Antibody variants against a DUF4911 domain-containing protein

The target is a DUF4911 domain-containing protein from Negativicutes: MEDSYVYFKISPEHTNYVNRILEGYEYLGVMTTVDRTEGICMVRSTPDTAPLVREILSSLPIELTLVEAV

The starting antibody Fv, with heavy (H:) and light (L:) chains each numbered sequentially: VH: QVQLVQSGAEVKKPGASVKVSCKAFGYSLTDYNLHWVRQAPGQGLEWVGWILRDSGFTRYAQKFQGRVTMTRDTSISTAYMELSRLRSDDTAVYYCAREISPNSDGFGSWGQGTMVTVSS VL: DIQMTQSPSSVSASVGDRVTIACQASQYIYDFLNWYQQRPGKAPQLLIYKASILHSGVPSRFSGSGSGTDFTLTINSLQPEDFATYYCQQSGLDPLTFGGGTKLEIK

All structures and binding changes described here are computed predictions, and none has been checked by experiment.

Could L:G92L + L:L93D give the binder a tighter hold on the target? Result: No, the predicted hold is far looser than the starting design's. In CDR-L3, the backbone of L:G92 hydrogen-bonds to target Y17, while L:L93 rests against target Y17, R20 and I21. The mutant cannot be placed reliably on the target. Added bulk at L:92 or a charge on a largely nonpolar patch could each be responsible.

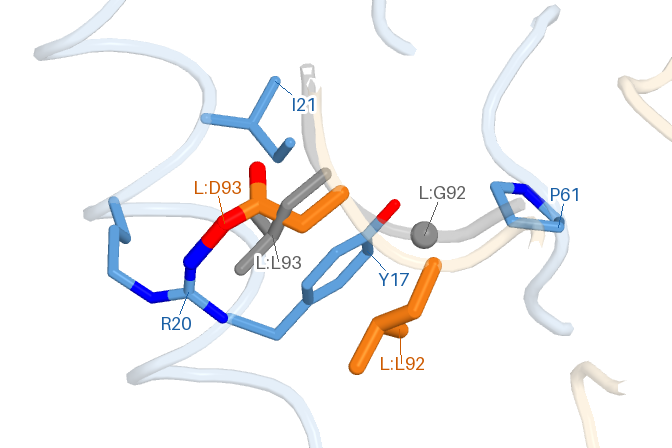
L:G92L + L:L93D beside target Y17, R20, I21 and P61, with old side chains gray, new ones orange and target residues blue. The close-ups each come from a single predicted structure, whose polar contacts are dashed; the text follows the consensus of the predictions, so the two can differ.

Is H:D54E + H:S104N a gain-of-affinity pair? Result: Yes, predicted affinity improves greatly, and this mutant becomes the current lead. In CDR-H2, H:E54 meets target E55 as the aspartate does, with a backbone hydrogen bond and close contact despite their like charges. In CDR-H3, the serine's hydrogen bond to the target S59 backbone gives way to an asparagine that only grazes target S59 and P61, while H:W50 gains contact with that same S59. These shifts do not readily explain so large a gain, and neither edit can be credited alone.

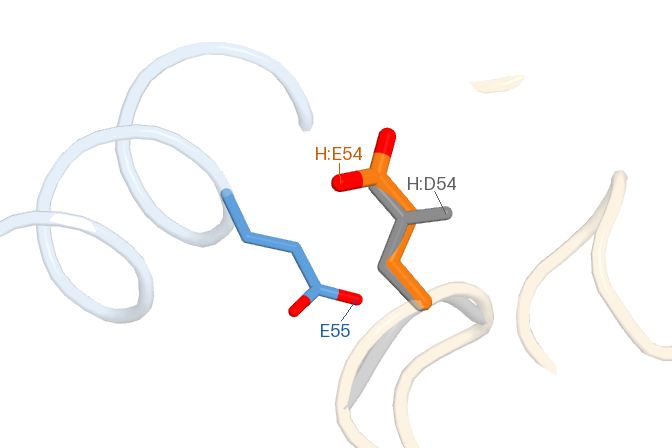
H:D54E beside target E55.

Does H:R53L + H:F57L confer improved recognition of the target? Result: No, modelled recognition worsens sharply. In the current lead, H:R53 hydrogen-bonds to target S59 and, through its backbone, to target E55, while H:F57 lies against target Y25 and L52. The mutant has no dependable binding arrangement, and the effects of these CDR-H2 edits cannot be separated here.

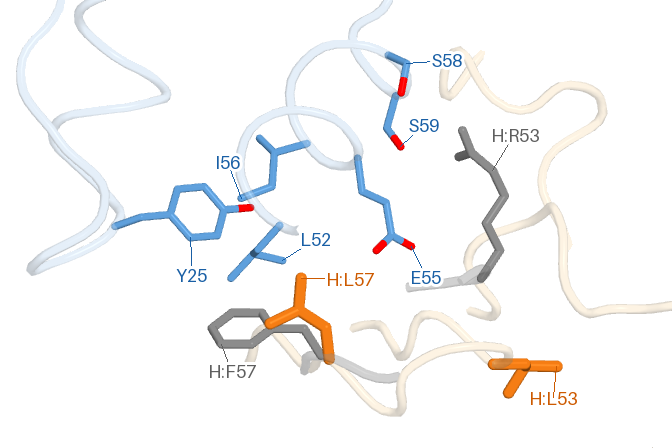
H:R53L + H:F57L overlaid on the earlier design's pose, with target Y25, L52, E55, I56, S58 and S59.

Could L:G92L alone tighten the hold? Result: No, the computed hold is much looser. Leucine keeps the backbone hydrogen bond to target Y17 and adds side-chain contact with it. However, L:Y30 and L:F32 lose touch with that tyrosine, and L:L93 with target R20. The new side chain seems to win its place at its neighbours' expense.

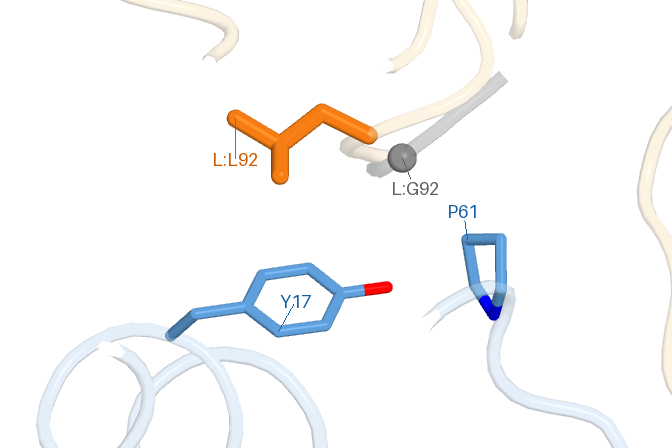
L:G92L beside target Y17 and P61.

Is H:F57M a gain-of-affinity substitution? Result: No, it reduces predicted affinity. Methionine still reaches target Y25 and L52, but H:W50 loses contact with target S59. A flexible thioether chain may fit this hydrophobic patch less snugly than the phenyl ring.

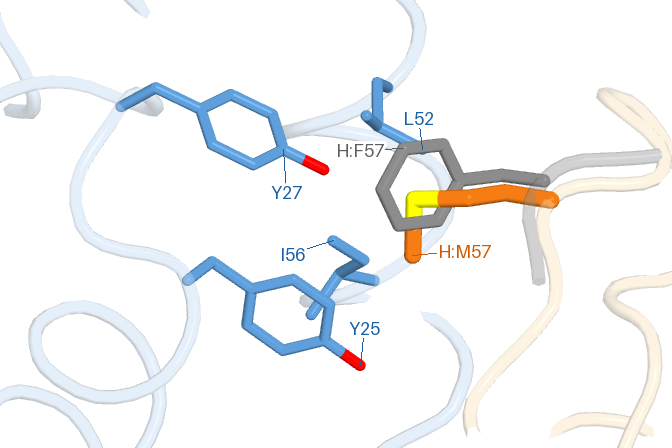
H:F57M beside target Y25, Y27, L52 and I56.

Does H:R53P improve recognition? Result: No, recognition is predicted to be far worse. The arginine bonds to target E55 and S59, whereas the proline mutant yields no trustworthy complex. Proline has neither a backbone NH nor a polar side chain, and it restricts loop shape, so it probably disrupts this hydrogen bonding.

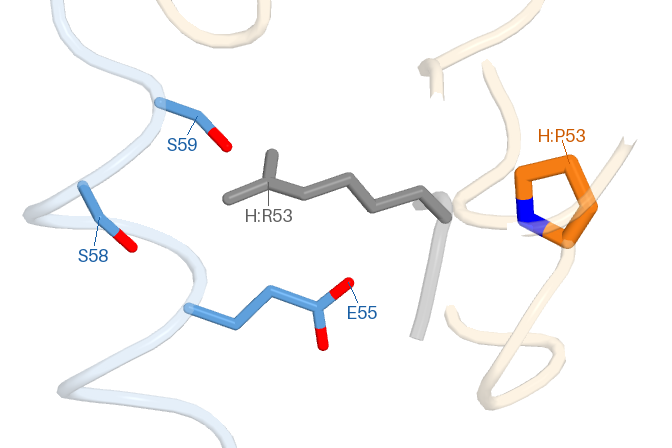
H:R53P overlaid on the earlier design's pose, with target E55, S58 and S59.

Could H:F57I give a firmer grip? Result: No, the expected grip is far weaker. Isoleucine is hydrophobic, like the ring lying against target Y25 and L52, yet the mutant's position on the target is uncertain. Hydrophobicity alone appears insufficient, and branching next to the backbone may suit this site poorly.

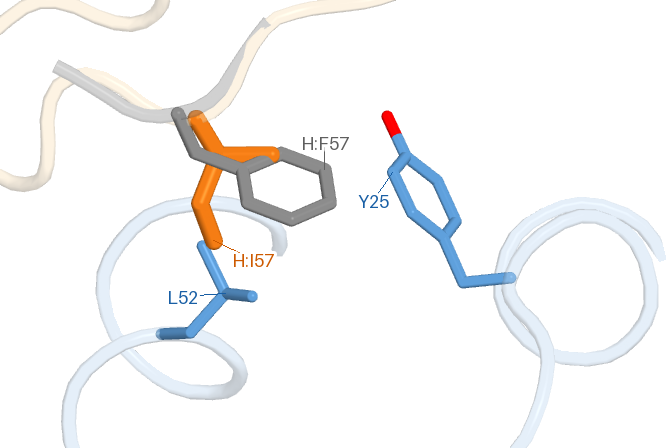
H:F57I overlaid on the earlier design's pose, with target Y25 and L52.

Is H:S55R + H:R59I an affinity-raising combination? Result: No, computed affinity falls steeply. In CDR-H2, H:S55 hydrogen-bonds to target E55 through both backbone and side chain, while H:R59 bonds to the target G24 backbone and leans on target Y25. The mutant has no reliable placement. Arginine might be too large for the serine's niche despite the nearby negative charge, and isoleucine's side chain cannot hydrogen-bond, so either edit could be at fault.

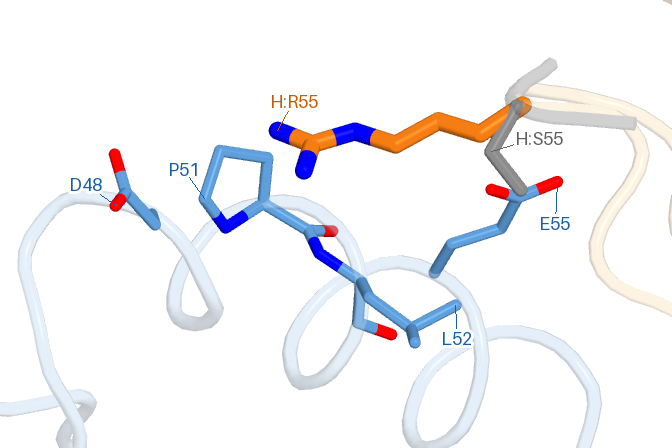
H:S55R overlaid on the earlier design's pose, with target D48, P51, L52 and E55.

Does L:K50Y + L:G92W confer better recognition? Result: No, predicted recognition is much poorer. In the current lead, L:K50 of CDR-L2 touches target P61, and L:G92 bonds to target Y17. No convincing complex emerges for the mutant. Crowding by tryptophan would agree with the L:G92L result, although the tyrosine may also contribute.

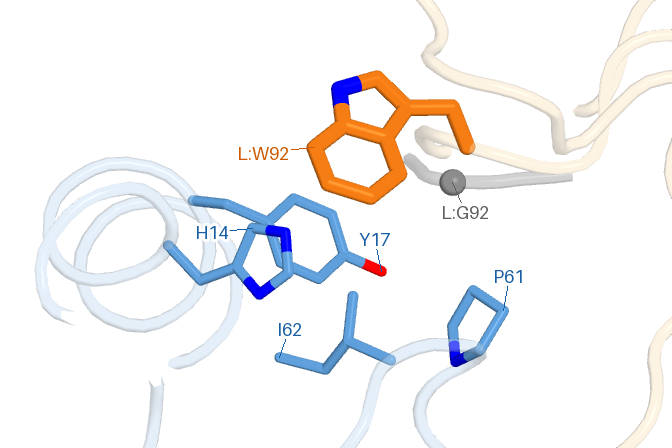
L:G92W beside target H14, Y17, P61 and I62.

Could L:F32I strengthen the hold? Result: No, the modelled hold stays similar, and the current lead is kept. This CDR-L1 phenylalanine sits against target Y17, P61 and I62. Isoleucine retains target Y17 and P61 but loses I62, and H:W50 parts from target S59. A smaller hydrophobic side chain apparently covers what matters most here.

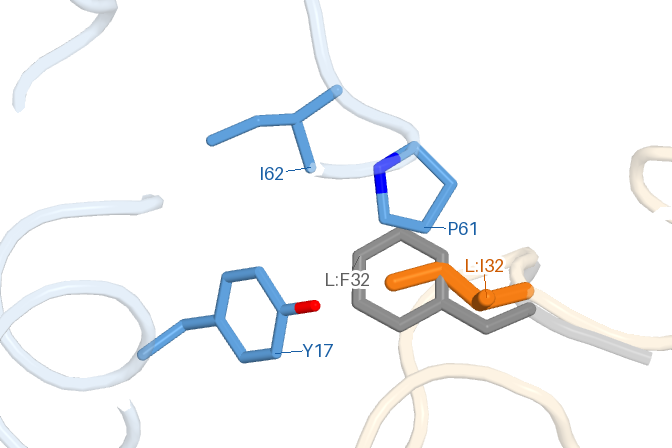
L:F32I beside target Y17, P61 and I62.

Is H:D105Y a gain-of-affinity substitution? Result: Yes, predicted affinity improves, and the edit joins H:D54E + H:S104N in the current lead. The CDR-H3 aspartate only brushes target P61, whereas tyrosine settles against it. Nearby, H:N103 gains hydrogen bonds to the backbone of target L60 and I62, and H:N104 forms a backbone-to-backbone bond with target S59. Aromatic rings pair well with proline, and this contact plausibly seats the whole loop more closely.

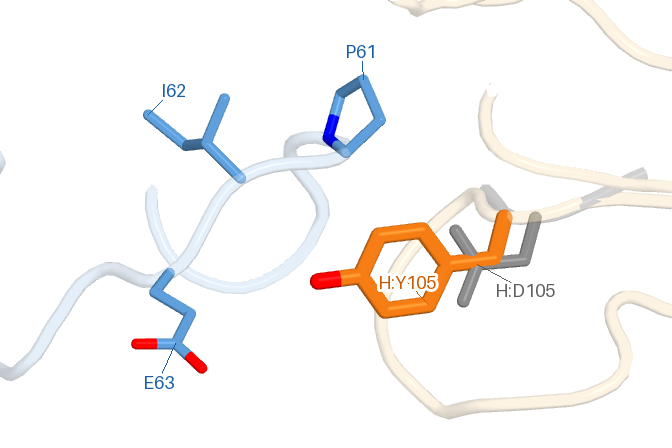
H:D105Y beside target P61, I62 and E63.

Does H:E54N + L:F32N improve recognition of the target? Result: No, computed recognition worsens greatly. H:N54 keeps the backbone bond and contact with target E55 while removing the like-charge pairing. L:N32 retains target P61 but loses Y17 and I62. The lost hydrophobic packing is a plausible cause, although neither edit is isolated.

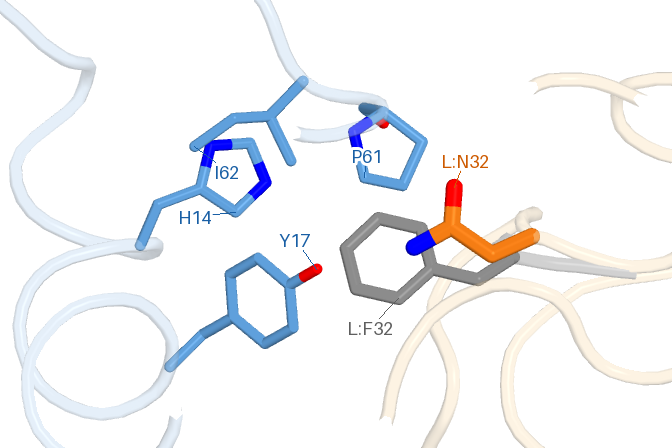
L:F32N beside target H14, Y17, P61 and I62.

Could H:F57L alone give a tighter hold? Result: No, the predicted hold is about the same, so phenylalanine stays. In the current lead the ring touches target Y25, Y27 and L52, and leucine gives up only Y27. Its shape seems to suit the patch better than that of methionine or isoleucine. This also points to H:R53L as the liability in the earlier pair, although the lead has changed since then.

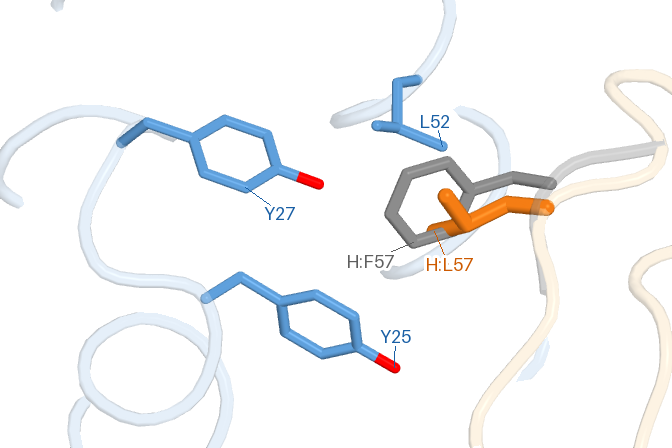
H:F57L beside target Y25, Y27 and L52.

Is L:F32Y an affinity-raising edit? Result: No, it greatly reduces predicted affinity. Tyrosine keeps the contacts with target Y17, P61 and I62, and also touches and hydrogen-bonds to target H14. Across the interface, however, H:N104 loses its packing against target S59 and a hydrogen bond to that residue's backbone. Accommodating the hydroxyl may shift the binder enough to unsettle CDR-H3.

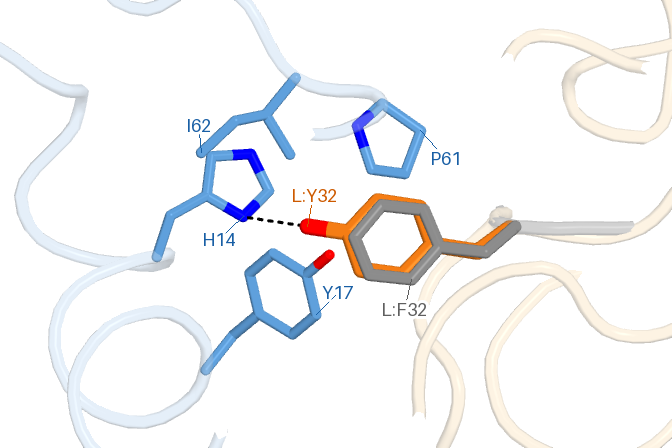
L:F32Y beside target H14, Y17, P61 and I62.

Does L:G92I confer improved recognition? Result: No, modelled recognition is far worse. Isoleucine preserves the backbone bond to target Y17 and adds packing there, but H:N103 and H:N104 lose hydrogen bonds to the backbone of target I62 and S59, respectively. As with leucine, bulk here appears to cost contacts elsewhere.

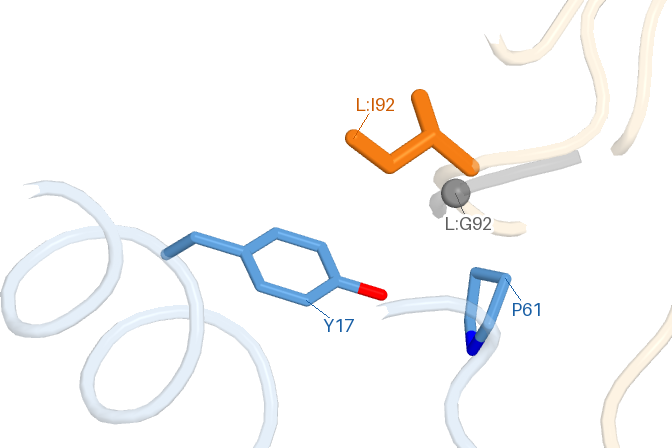
L:G92I beside target Y17 and P61.

Could L:G92R tighten the binder's hold? Result: No, a far looser hold is predicted. Glycine bonds to target Y17 through its backbone, while the arginine mutant cannot be positioned with any certainty. Aliphatic and charged replacements both fare badly, suggesting that the obstacle is size.

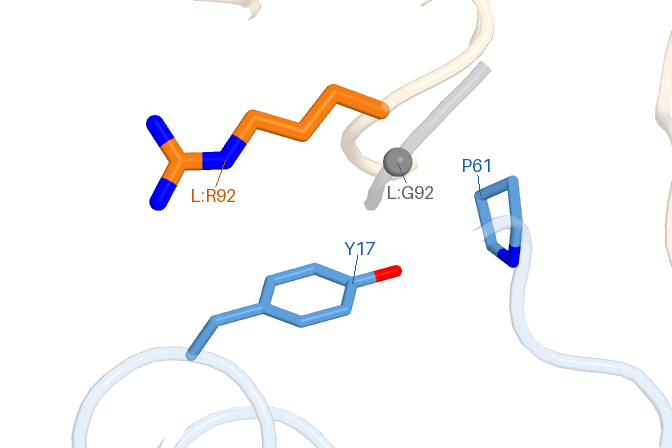
L:G92R beside target Y17 and P61.

The best design overall carries H:D54E + H:S104N + H:D105Y and is predicted to bind far better than the start: VH: QVQLVQSGAEVKKPGASVKVSCKAFGYSLTDYNLHWVRQAPGQGLEWVGWILRESGFTRYAQKFQGRVTMTRDTSISTAYMELSRLRSDDTAVYYCAREISPNNYGFGSWGQGTMVTVSS VL: DIQMTQSPSSVSASVGDRVTIACQASQYIYDFLNWYQQRPGKAPQLLIYKASILHSGVPSRFSGSGSGTDFTLTINSLQPEDFATYYCQQSGLDPLTFGGGTKLEIK

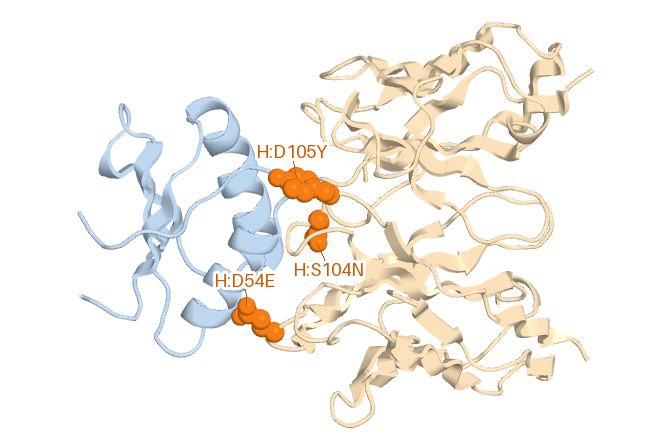
The whole final complex, with the target pale blue, the binder pale orange and side chains that differ from the start as orange spheres.

What, then, does this target want from a binder? Along target S58 to I62, the predictions favor a CDR-H3 with an aromatic H:Y105 against target P61, and asparagines at H:103 and H:104 bonding to the target backbone. Around target E55 and S59, they favor keeping the hydrogen bonds of H:R53, H:E54 and H:S55, with H:R59 reaching target G24 and Y25. The evidence for H:E54, H:S55, H:R59 and H:N104 comes only from contacts and paired edits. The patch at target Y25 and L52 prefers phenylalanine or leucine at H:57.

Around target Y17, the predictions favor glycine at L:92 and phenylalanine or isoleucine at L:32, with L:Y30 and L:L93 completing the packing. They disfavor bulk at L:92, proline at H:53, isoleucine or, less severely, methionine at H:57, and tyrosine or probably asparagine at L:32. In these models, an added local contact is a poor bargain when it displaces contacts elsewhere in the interface.